Q: How can a small protein grip a surface where oily side chains lie among charged ones and exposed backbone? That is the problem on the alpha subunit of bacterial acetyl-CoA:acetoacetyl-CoA transferase.

Target: MKKVYPDPKAALAGLLRDGMTIMAGGFGLCGIPDELIDAIQASGVKDLTVISNNAGIDGVGLGKLLDTRQVKKMISSYVGENKEFARQYLGGELEIEFNPQGTLAERIRAGGAGIPAFFTKTGVGTKVAEGKEVREFDGENYVMERGLFADLAIVHAWKGDTEGNLVYRKTARNFNPMMATAAEVTVAQVEHLVEPGEIDPDHIHTPGIFIGRILHVPVREKRIEQRTVRKRKEPEAAAAGGGQI

Starting binder: MILVIIFYDEDTGEIYVYFPDTGKLSKDVRIEDIDIDDKKVYVEVVDDSATAAEVTEIYLEYKRR

Backbone model:
Amino acid sequence: MKKVYPDPKAALAGLLRDGMTIMAGGFGLCGIPDELIDAIQASGVKDLTVISNNAGIDGVGLGKLLDTRQVKKMISSYVGENKEFARQYLGGELEIEFNPQGTLAERIRAGGAGIPAFFTKTGVGTKVAEGKEVREFDGENYVMERGLFADLAIVHAWKGDTEGNLVYRKTARNFNPMMATAAEVTVAQVEHLVEPGEIDPDHIHTPGIFIGRILHVPVREKRIEQRTVRKRKEPEAAAAGGGQI
Amino acid sequence: MILVIIFYDEDTGEIYVYFPDTGKLSKDVRIEDIDIDDKKVYVEVVDDSATAAEVTEIYLEYKRR
Repeated sequence: MKKVYPDPKAALAGLLRDGMTIMAGGFGLCGIPDELIDAIQASGVKDLTVISNNAGIDGVGLGKLLDTRQVKKMISSYVGENKEFARQYLGGELEIEFNPQGTLAERIRAGGAGIPAFFTKTGVGTKVAEGKEVREFDGENYVMERGLFADLAIVHAWKGDTEGNLVYRKTARNFNPMMATAAEVTVAQVEHLVEPGEIDPDHIHTPGIFIGRILHVPVREKRIEQRTVRKRKEPEAAAAGGGQI
Repeated sequence: MILVIIFYDEDTGEIYVYFPDTGKLSKDVRIEDIDIDDKKVYVEVVDDSATAAEVTEIYLEYKRR
């Protein structure tokens, strides 16, 4: 009842402040909370720390927040083909904390579970481990990673009810479920908003307890990434375009 | 793994590979002299042993498809 908001601006009312940390769901162009991102852009809030799998591409998704210079720091595993990212990073306006994708996911999950830190083999002996605590367990070295917890999480789901229970659809699931648990307030935009009891309890992916605010959004046409990416090369020495890993 | 920034000029075919961690550029020019607006910019994550030549070759093969 009190969780439903009529539009993205209303859903974010009172939640935005300069310097806050925001988690944004999505992977590539799938499951991106575009309407909430647009509302954050329009608010003019600045100096944000944004935790997301990637920065998007110029003019799309989180790239919109880079276009308006609203981001101070990205905590990410992939930045893609993003000219504005390069400009701001080289100019000293934007900081990046790079994480292997699996590490980023585990850091978010740990934050949602109240786990402040954990040890992992990933990154030991590489640049990723620089400046981090390394500890031996059972004769092997592990690097300490810190859990991530945000002030706000914005997520996109296929269906939700007025109590905040969410169902995700296939590839749009991605980082949305774990980010939903890892913030002080989680706001969900859903393609279909229904009444409680209309979602099979056995199919709920994110229980409503984690969702503070929910809104219905129209299904948005997906952008074809190839319209913004230049031609790809021969596969024999393959590297995917910008941050493709 | 390291972050690498590649500047590519579609009109001339010029490629610059910048390694932020060391501040090194694959060509004898200053990073501030590269006009980003005239170039495509790619941000890649590669093996931290990769050289500019290896990154360039991978990218060129990738872009020729």

A: It must cover the oily patches while giving polar groups partners. All structures and binding effects here are computed and would need experimental confirmation. Residues numbered up to 65 are the binder's; higher numbers are the target's.

Q: Which direction does affinity move with Lys63Trp?

A: Sharply upward, by prediction. The helix lysine had no steady contact, and tryptophan only grazes target Glu81. The gain may come from a shifted pose: Met1 reaches target Pro100, Tyr42 hydrogen-bonds to Tyr78, and Asp37's backbone bonds to Lys83, although Phe7 leaves Leu90. This becomes the best design so far.

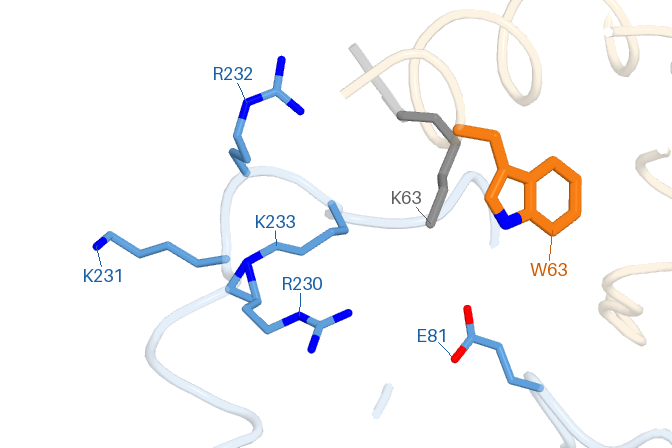
Lys63Trp near target Glu81 and Arg230 to Lys233, with the old side chain gray, the new orange and target residues blue. Dashes in these pictures mark polar contacts in a single prediction; the text counts only contacts that most of the models share.

Q: Does Arg65Gln push affinity up or down?

A: Neither, the prediction suggests. Glutamine removes a like charge beside target Arg230 but merely brushes it and Lys231. Arginine stays.

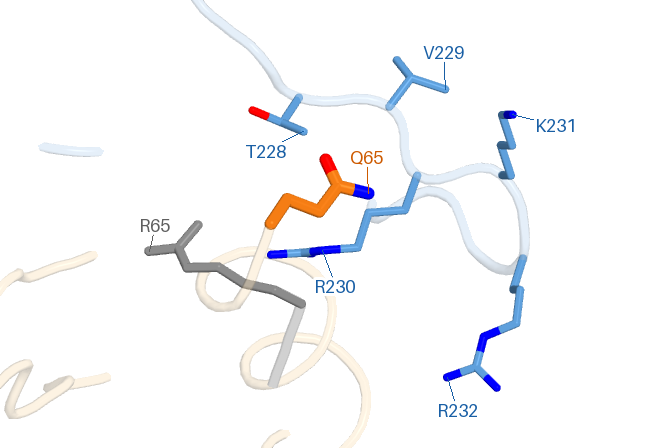
Arg65Gln beside target Arg230 and Lys231.

Q: Does Glu14Asn with Trp63Arg make the binder stick better?

A: No, predicted binding is far worse. Strand residue Glu14 had no steady contact and Trp63 little, yet the variant has no reliable placement. The contacts do not explain this.

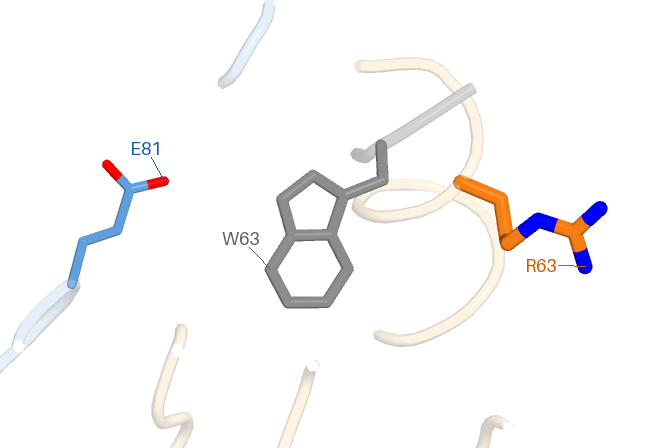
Trp63Arg near target Glu81, overlaid on the earlier pose.

Q: Is Met1Phe predicted to strengthen or weaken binding?

A: To weaken it greatly, leaving the pose uncertain. Methionine rested against target Pro100, where a rigid ring may fit less easily than a flexible chain.

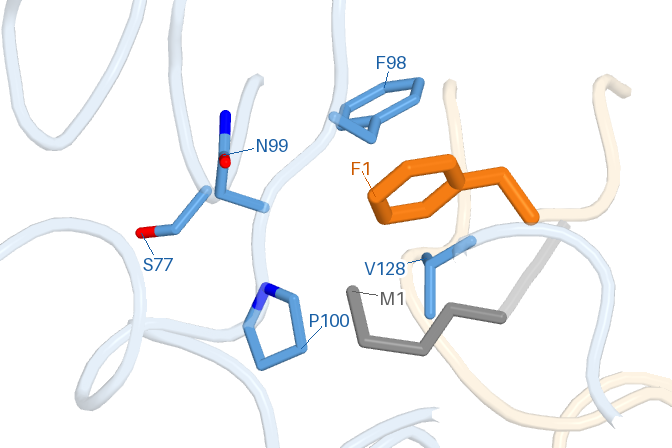
Met1Phe near target Phe98, Asn99 and Pro100, overlaid on the earlier pose.

Q: Which way does affinity go with Val41Ile?

A: Steeply downward in the prediction, with no dependable pose. This strand valine lay against target Lys83, perhaps without room for another carbon.

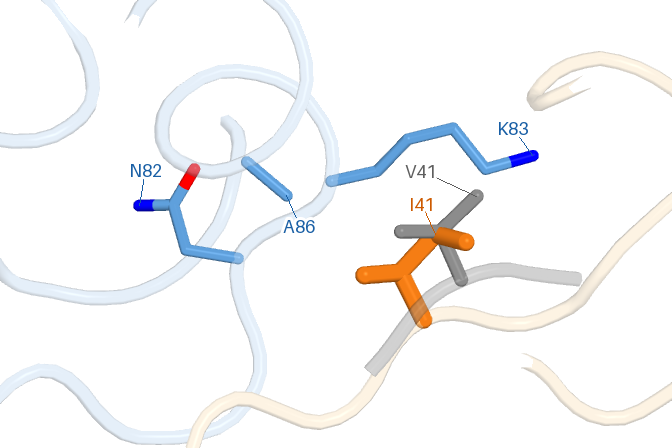
Val41Ile beside target Asn82, Lys83 and Ala86.

Q: What is your opinion of Met1Phe with Tyr18Phe?

A: Predicted affinity falls heavily, and placement is again uncertain. Met1 touched target Pro100, and strand residue Tyr18 touched Leu90. Met1Phe alone was as damaging, so the value of Tyr18's hydroxyl remains unknown.

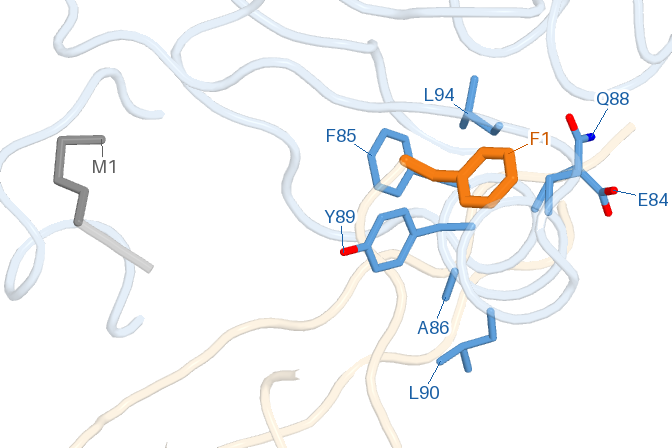
The Met1Phe variant overlaid on the earlier pose, with target Phe85, Tyr89 and Leu90.

Q: Do Ile31Leu, Tyr42Trp, Val45Pro and Trp63Arg together improve binding?

A: Yes, predicted binding improves. On the binder's fourth strand, Pro45 keeps valine's contact with target Phe98 and adds Tyr78, while Trp42 still covers Gly80 and Glu81 but loses the hydrogen bond to Tyr78. Leu31 eases off Leu90, and Arg63 skims Val229. Val41 gains a backbone bond with Asn82, and Ile36 reaches Ala86. No single replacement can take the credit, and all four carry forward.

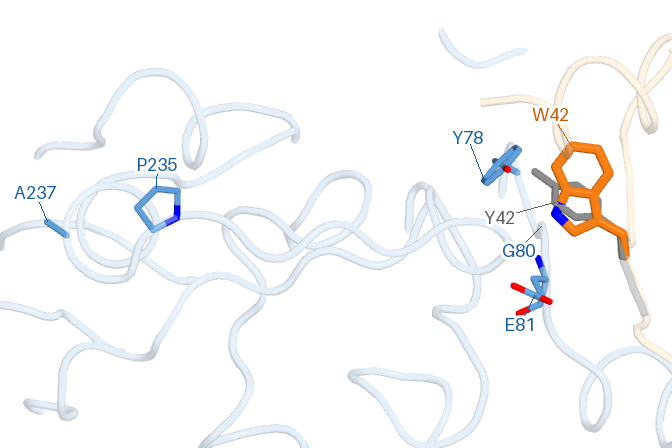
Tyr42Trp beside target Tyr78, Gly80 and Glu81.

Q: Are Asp37Ala, Lys40Ser, Trp42Phe and Asp48Met expected to strengthen or weaken binding?

A: To weaken it substantially. Ala37 loses the salt bridge to target Arg87, and Met48 touches Lys127 but loses the hydrogen bond to its backbone. Phe42 keeps tryptophan's contacts, and Ser40 remains peripheral. The pose shifts, detaching Met1 and Ile2. Losing the loop aspartates is a plausible cause, though neither is isolated.

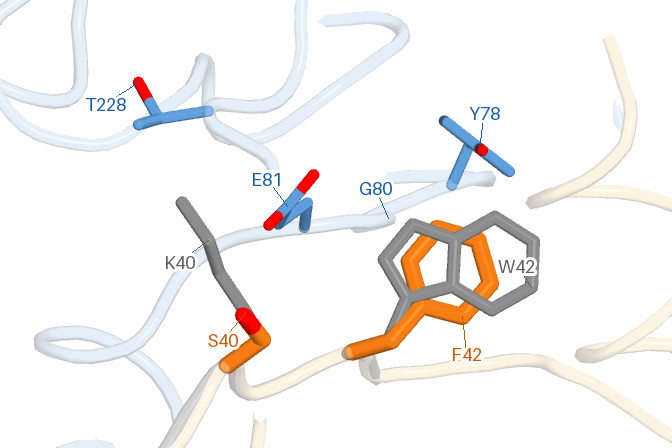
Trp42Phe and Lys40Ser near target Tyr78, Glu81 and Thr228, with the old binder overlaid on the new pose.

Q: Where does Arg65Gln move affinity in this newer background?

A: Essentially nowhere, as computed. The terminal residue trades contact with like-charged target Arg227 for Lys231, and is not kept.

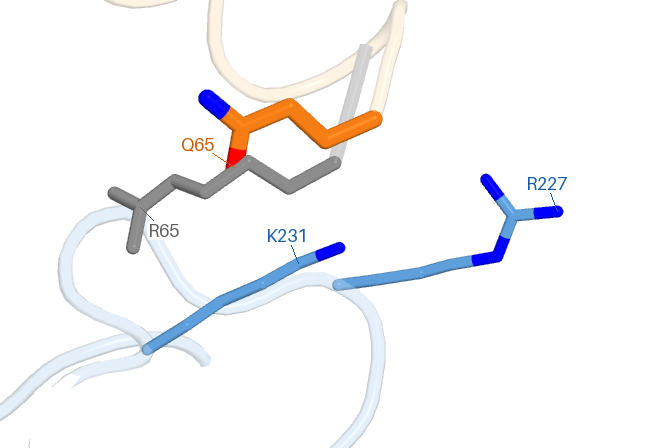
Arg65Gln with target Arg227 and Lys231.

Q: Does Ile36Gln send affinity up or down?

A: Far down, by prediction. The loop isoleucine nestled against target Lys83, Ala86 and Arg87; glutamine only grazes Lys83, Arg87 and Leu90. Lysine and arginine have oily stems, which probably suit a nonpolar partner. A new salt bridge from Lys40 to Glu81 does not compensate.

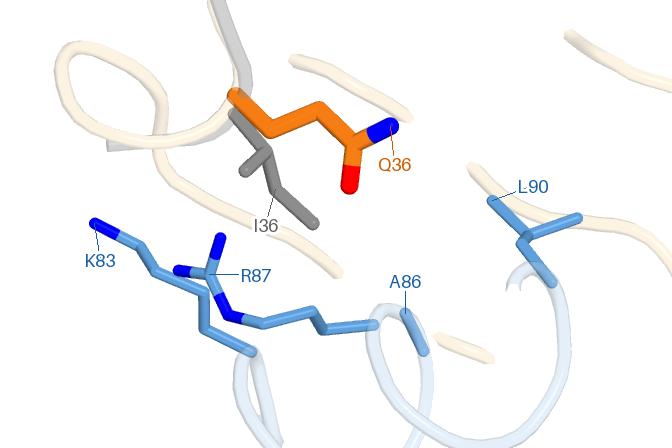
Ile36Gln among target Lys83, Ala86, Arg87 and Leu90.

Q: Does Lys39Tyr with Arg65Gln bind better?

A: No, predicted binding stays roughly level, though the pose shifts. Loop position 39 bonds to target Lys83 through its backbone, which tyrosine also supplies. Gln65 leaves Arg227 without finding a steady partner. Neither is kept.

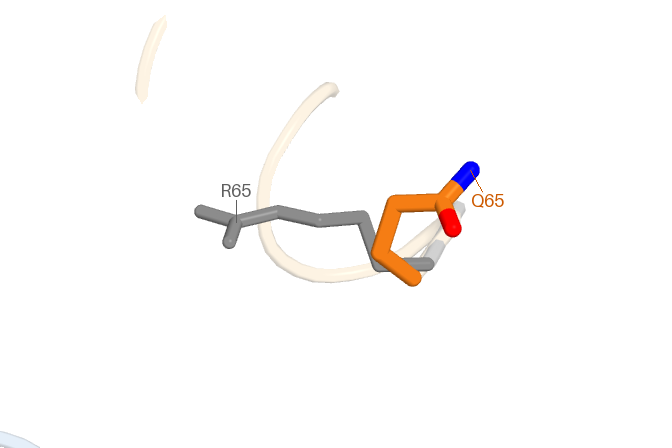
Arg65Gln, with the old binder overlaid on the new pose and no target residue close enough to draw.

Q: Is Glu44Gly with Arg65Gln predicted to strengthen or weaken binding?

A: To strengthen it. Glu44 barely met target Tyr78, and glycine barely meets Phe98, but the pose shifts. Trp42 now lies against Tyr78 and hydrogen-bonds to it, Tyr62 meets Glu81, and Gln65's backbone bonds to Gln226. Since Arg65Gln alone changed little, glycine probably matters, perhaps by letting the strand settle. Both join the best design so far.

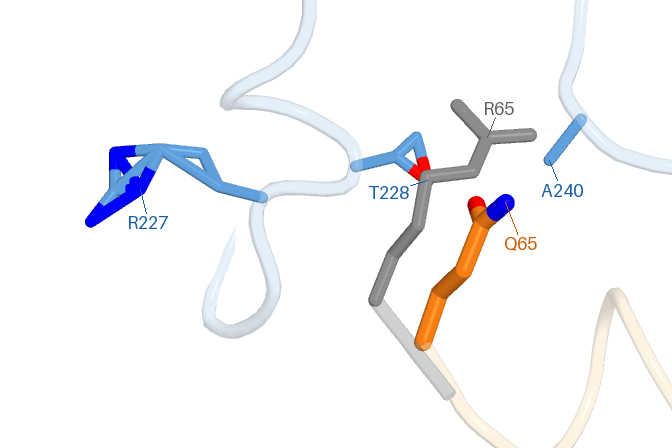
Arg65Gln near target Arg227, Thr228 and Ala240.

Q: Which direction does affinity take with Met1Lys, Pro20Phe, Lys39Gln and Tyr62His?

A: Sharply downward in the prediction, without a trustworthy pose. Met1 had covered target Phe98, Asn99 and Pro100, Pro20 met Tyr89, Lys39 bonded to Lys83, and Tyr62 met Glu81. Added charge at position 1 or bulk at 20 could be responsible, but the effects cannot be separated.

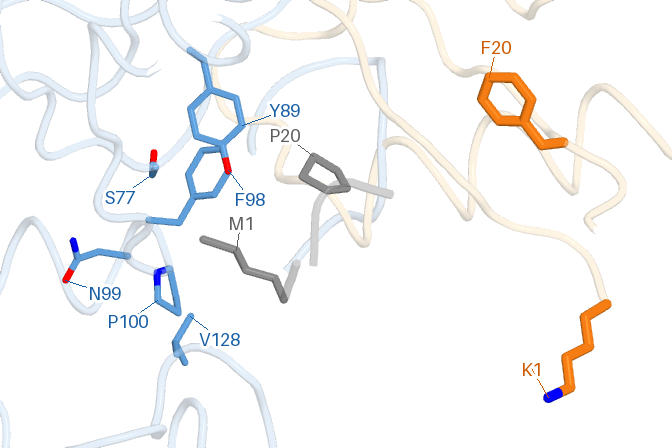
Met1Lys and Pro20Phe near target Tyr89, Phe98 and Pro100, overlaid on the earlier pose.

Q: Do Ile5Thr, Asp37Glu, Lys39Arg and Val43His push affinity up or down?

A: Down by a wide predicted margin. Strand residue Ile5 covered target Ala86, Tyr89 and Leu90; threonine just brushes Leu90. Glu37 and Arg39 preserve the earlier bonds. His43 keeps valine's contacts and adds a bond to Asn82's backbone, but puts a polar ring against Val79 and Phe85. The pose shifts and Leu3 leaves Tyr89. Poorer nonpolar packing may explain the loss.

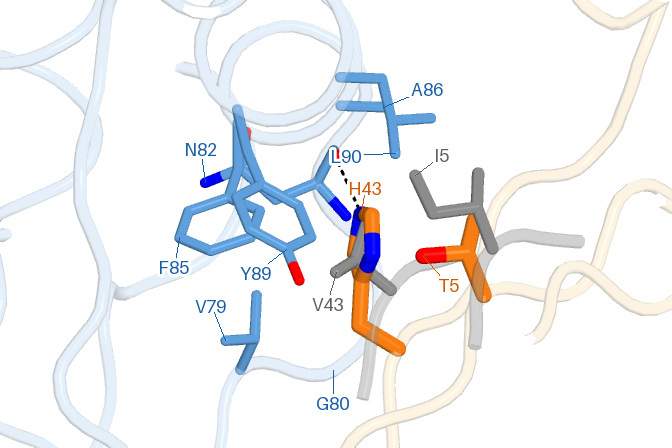
Val43His and Ile5Thr near target Val79, Phe85, Tyr89 and Leu90.

Q: Does Tyr8Lys make the binder stick better?

A: No, predicted binding hardly changes. Neither side chain at this strand position steadily touches the target. Leu3 and Phe7 gain packing while Val41 loses its backbone bond. Tyrosine stays.

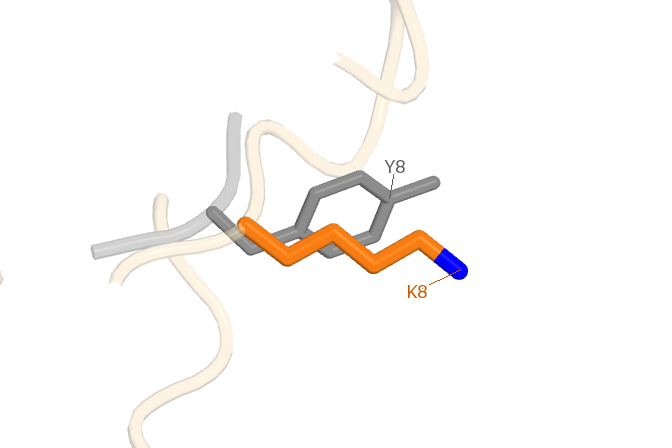
Tyr8Lys, with no target residue close enough to draw.

Q: Are Asp21Tyr, Ile36Val, Asp48Gly and Tyr59Ala expected to strengthen or weaken binding?

A: To weaken it severely, with no credible placement. Both aspartates had bonded to target Lys127, Asp21 by a salt bridge. Ile36 had covered Lys83, Ala86 and Arg87, while Tyr59 skimmed Glu81. Removing both bonds while shortening residue 36 may be too much, though the blame cannot be divided.

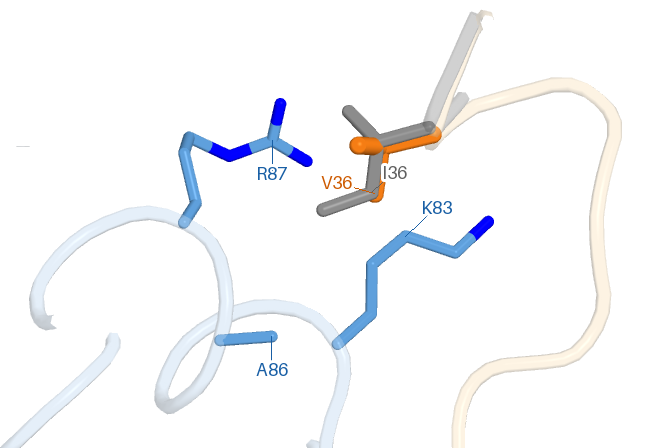
Ile36Val near target Lys83, Ala86 and Arg87, overlaid on the earlier pose.

Q: Which way does Ile36Met move affinity?

A: Predicted affinity stays about the same. In a shifted pose, methionine stops packing against target Lys83 but keeps the backbone bond and its contacts with Ala86 and Arg87. Given glutamine's result, nonpolar character seems more important here than exact shape. Isoleucine stays.

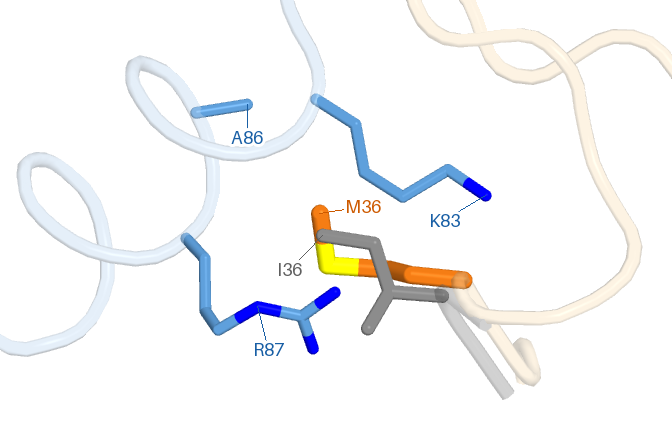
Ile36Met against target Lys83, Ala86 and Arg87.

Q: Which design is best overall?

A: The one carrying Ile31Leu, Tyr42Trp, Glu44Gly, Val45Pro, Lys63Arg and Arg65Gln. It has a confidently modelled interface and is predicted to bind far better than the start.

Final binder: MILVIIFYDEDTGEIYVYFPDTGKLSKDVRLEDIDIDDKKVWVGPVDDSATAAEVTEIYLEYRRQ

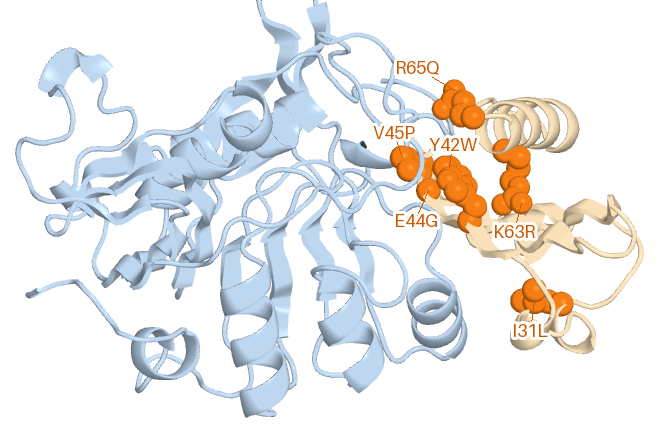
The final complex, with the target pale blue, the binder pale orange and changed side chains as orange spheres.

Q: What does this target want from a binder?

A: The predictions favor a close-fitting strand, with Val41 and Val43 making backbone bonds to target Asn82 and Gly80, and Trp42, Gly44 and Pro45 beside Tyr78 and Phe98. They favor nonpolar cover: Met1 on Pro100, Leu3, Ile5, Tyr18 and Pro20 around Tyr89 and Leu90, and isoleucine or methionine at 36 against Ala86 and Arg87. The best design also pairs Asp21 and Asp48 with Lys127, Asp37 with Arg87, and Arg63 with Glu81, though these pairings are not tested singly.

The clearest things to avoid are phenylalanine at 1, isoleucine at 41 and glutamine at 36. With less certainty, the predictions also discourage polar side chains at 5 and 43 and removal of the loop aspartates.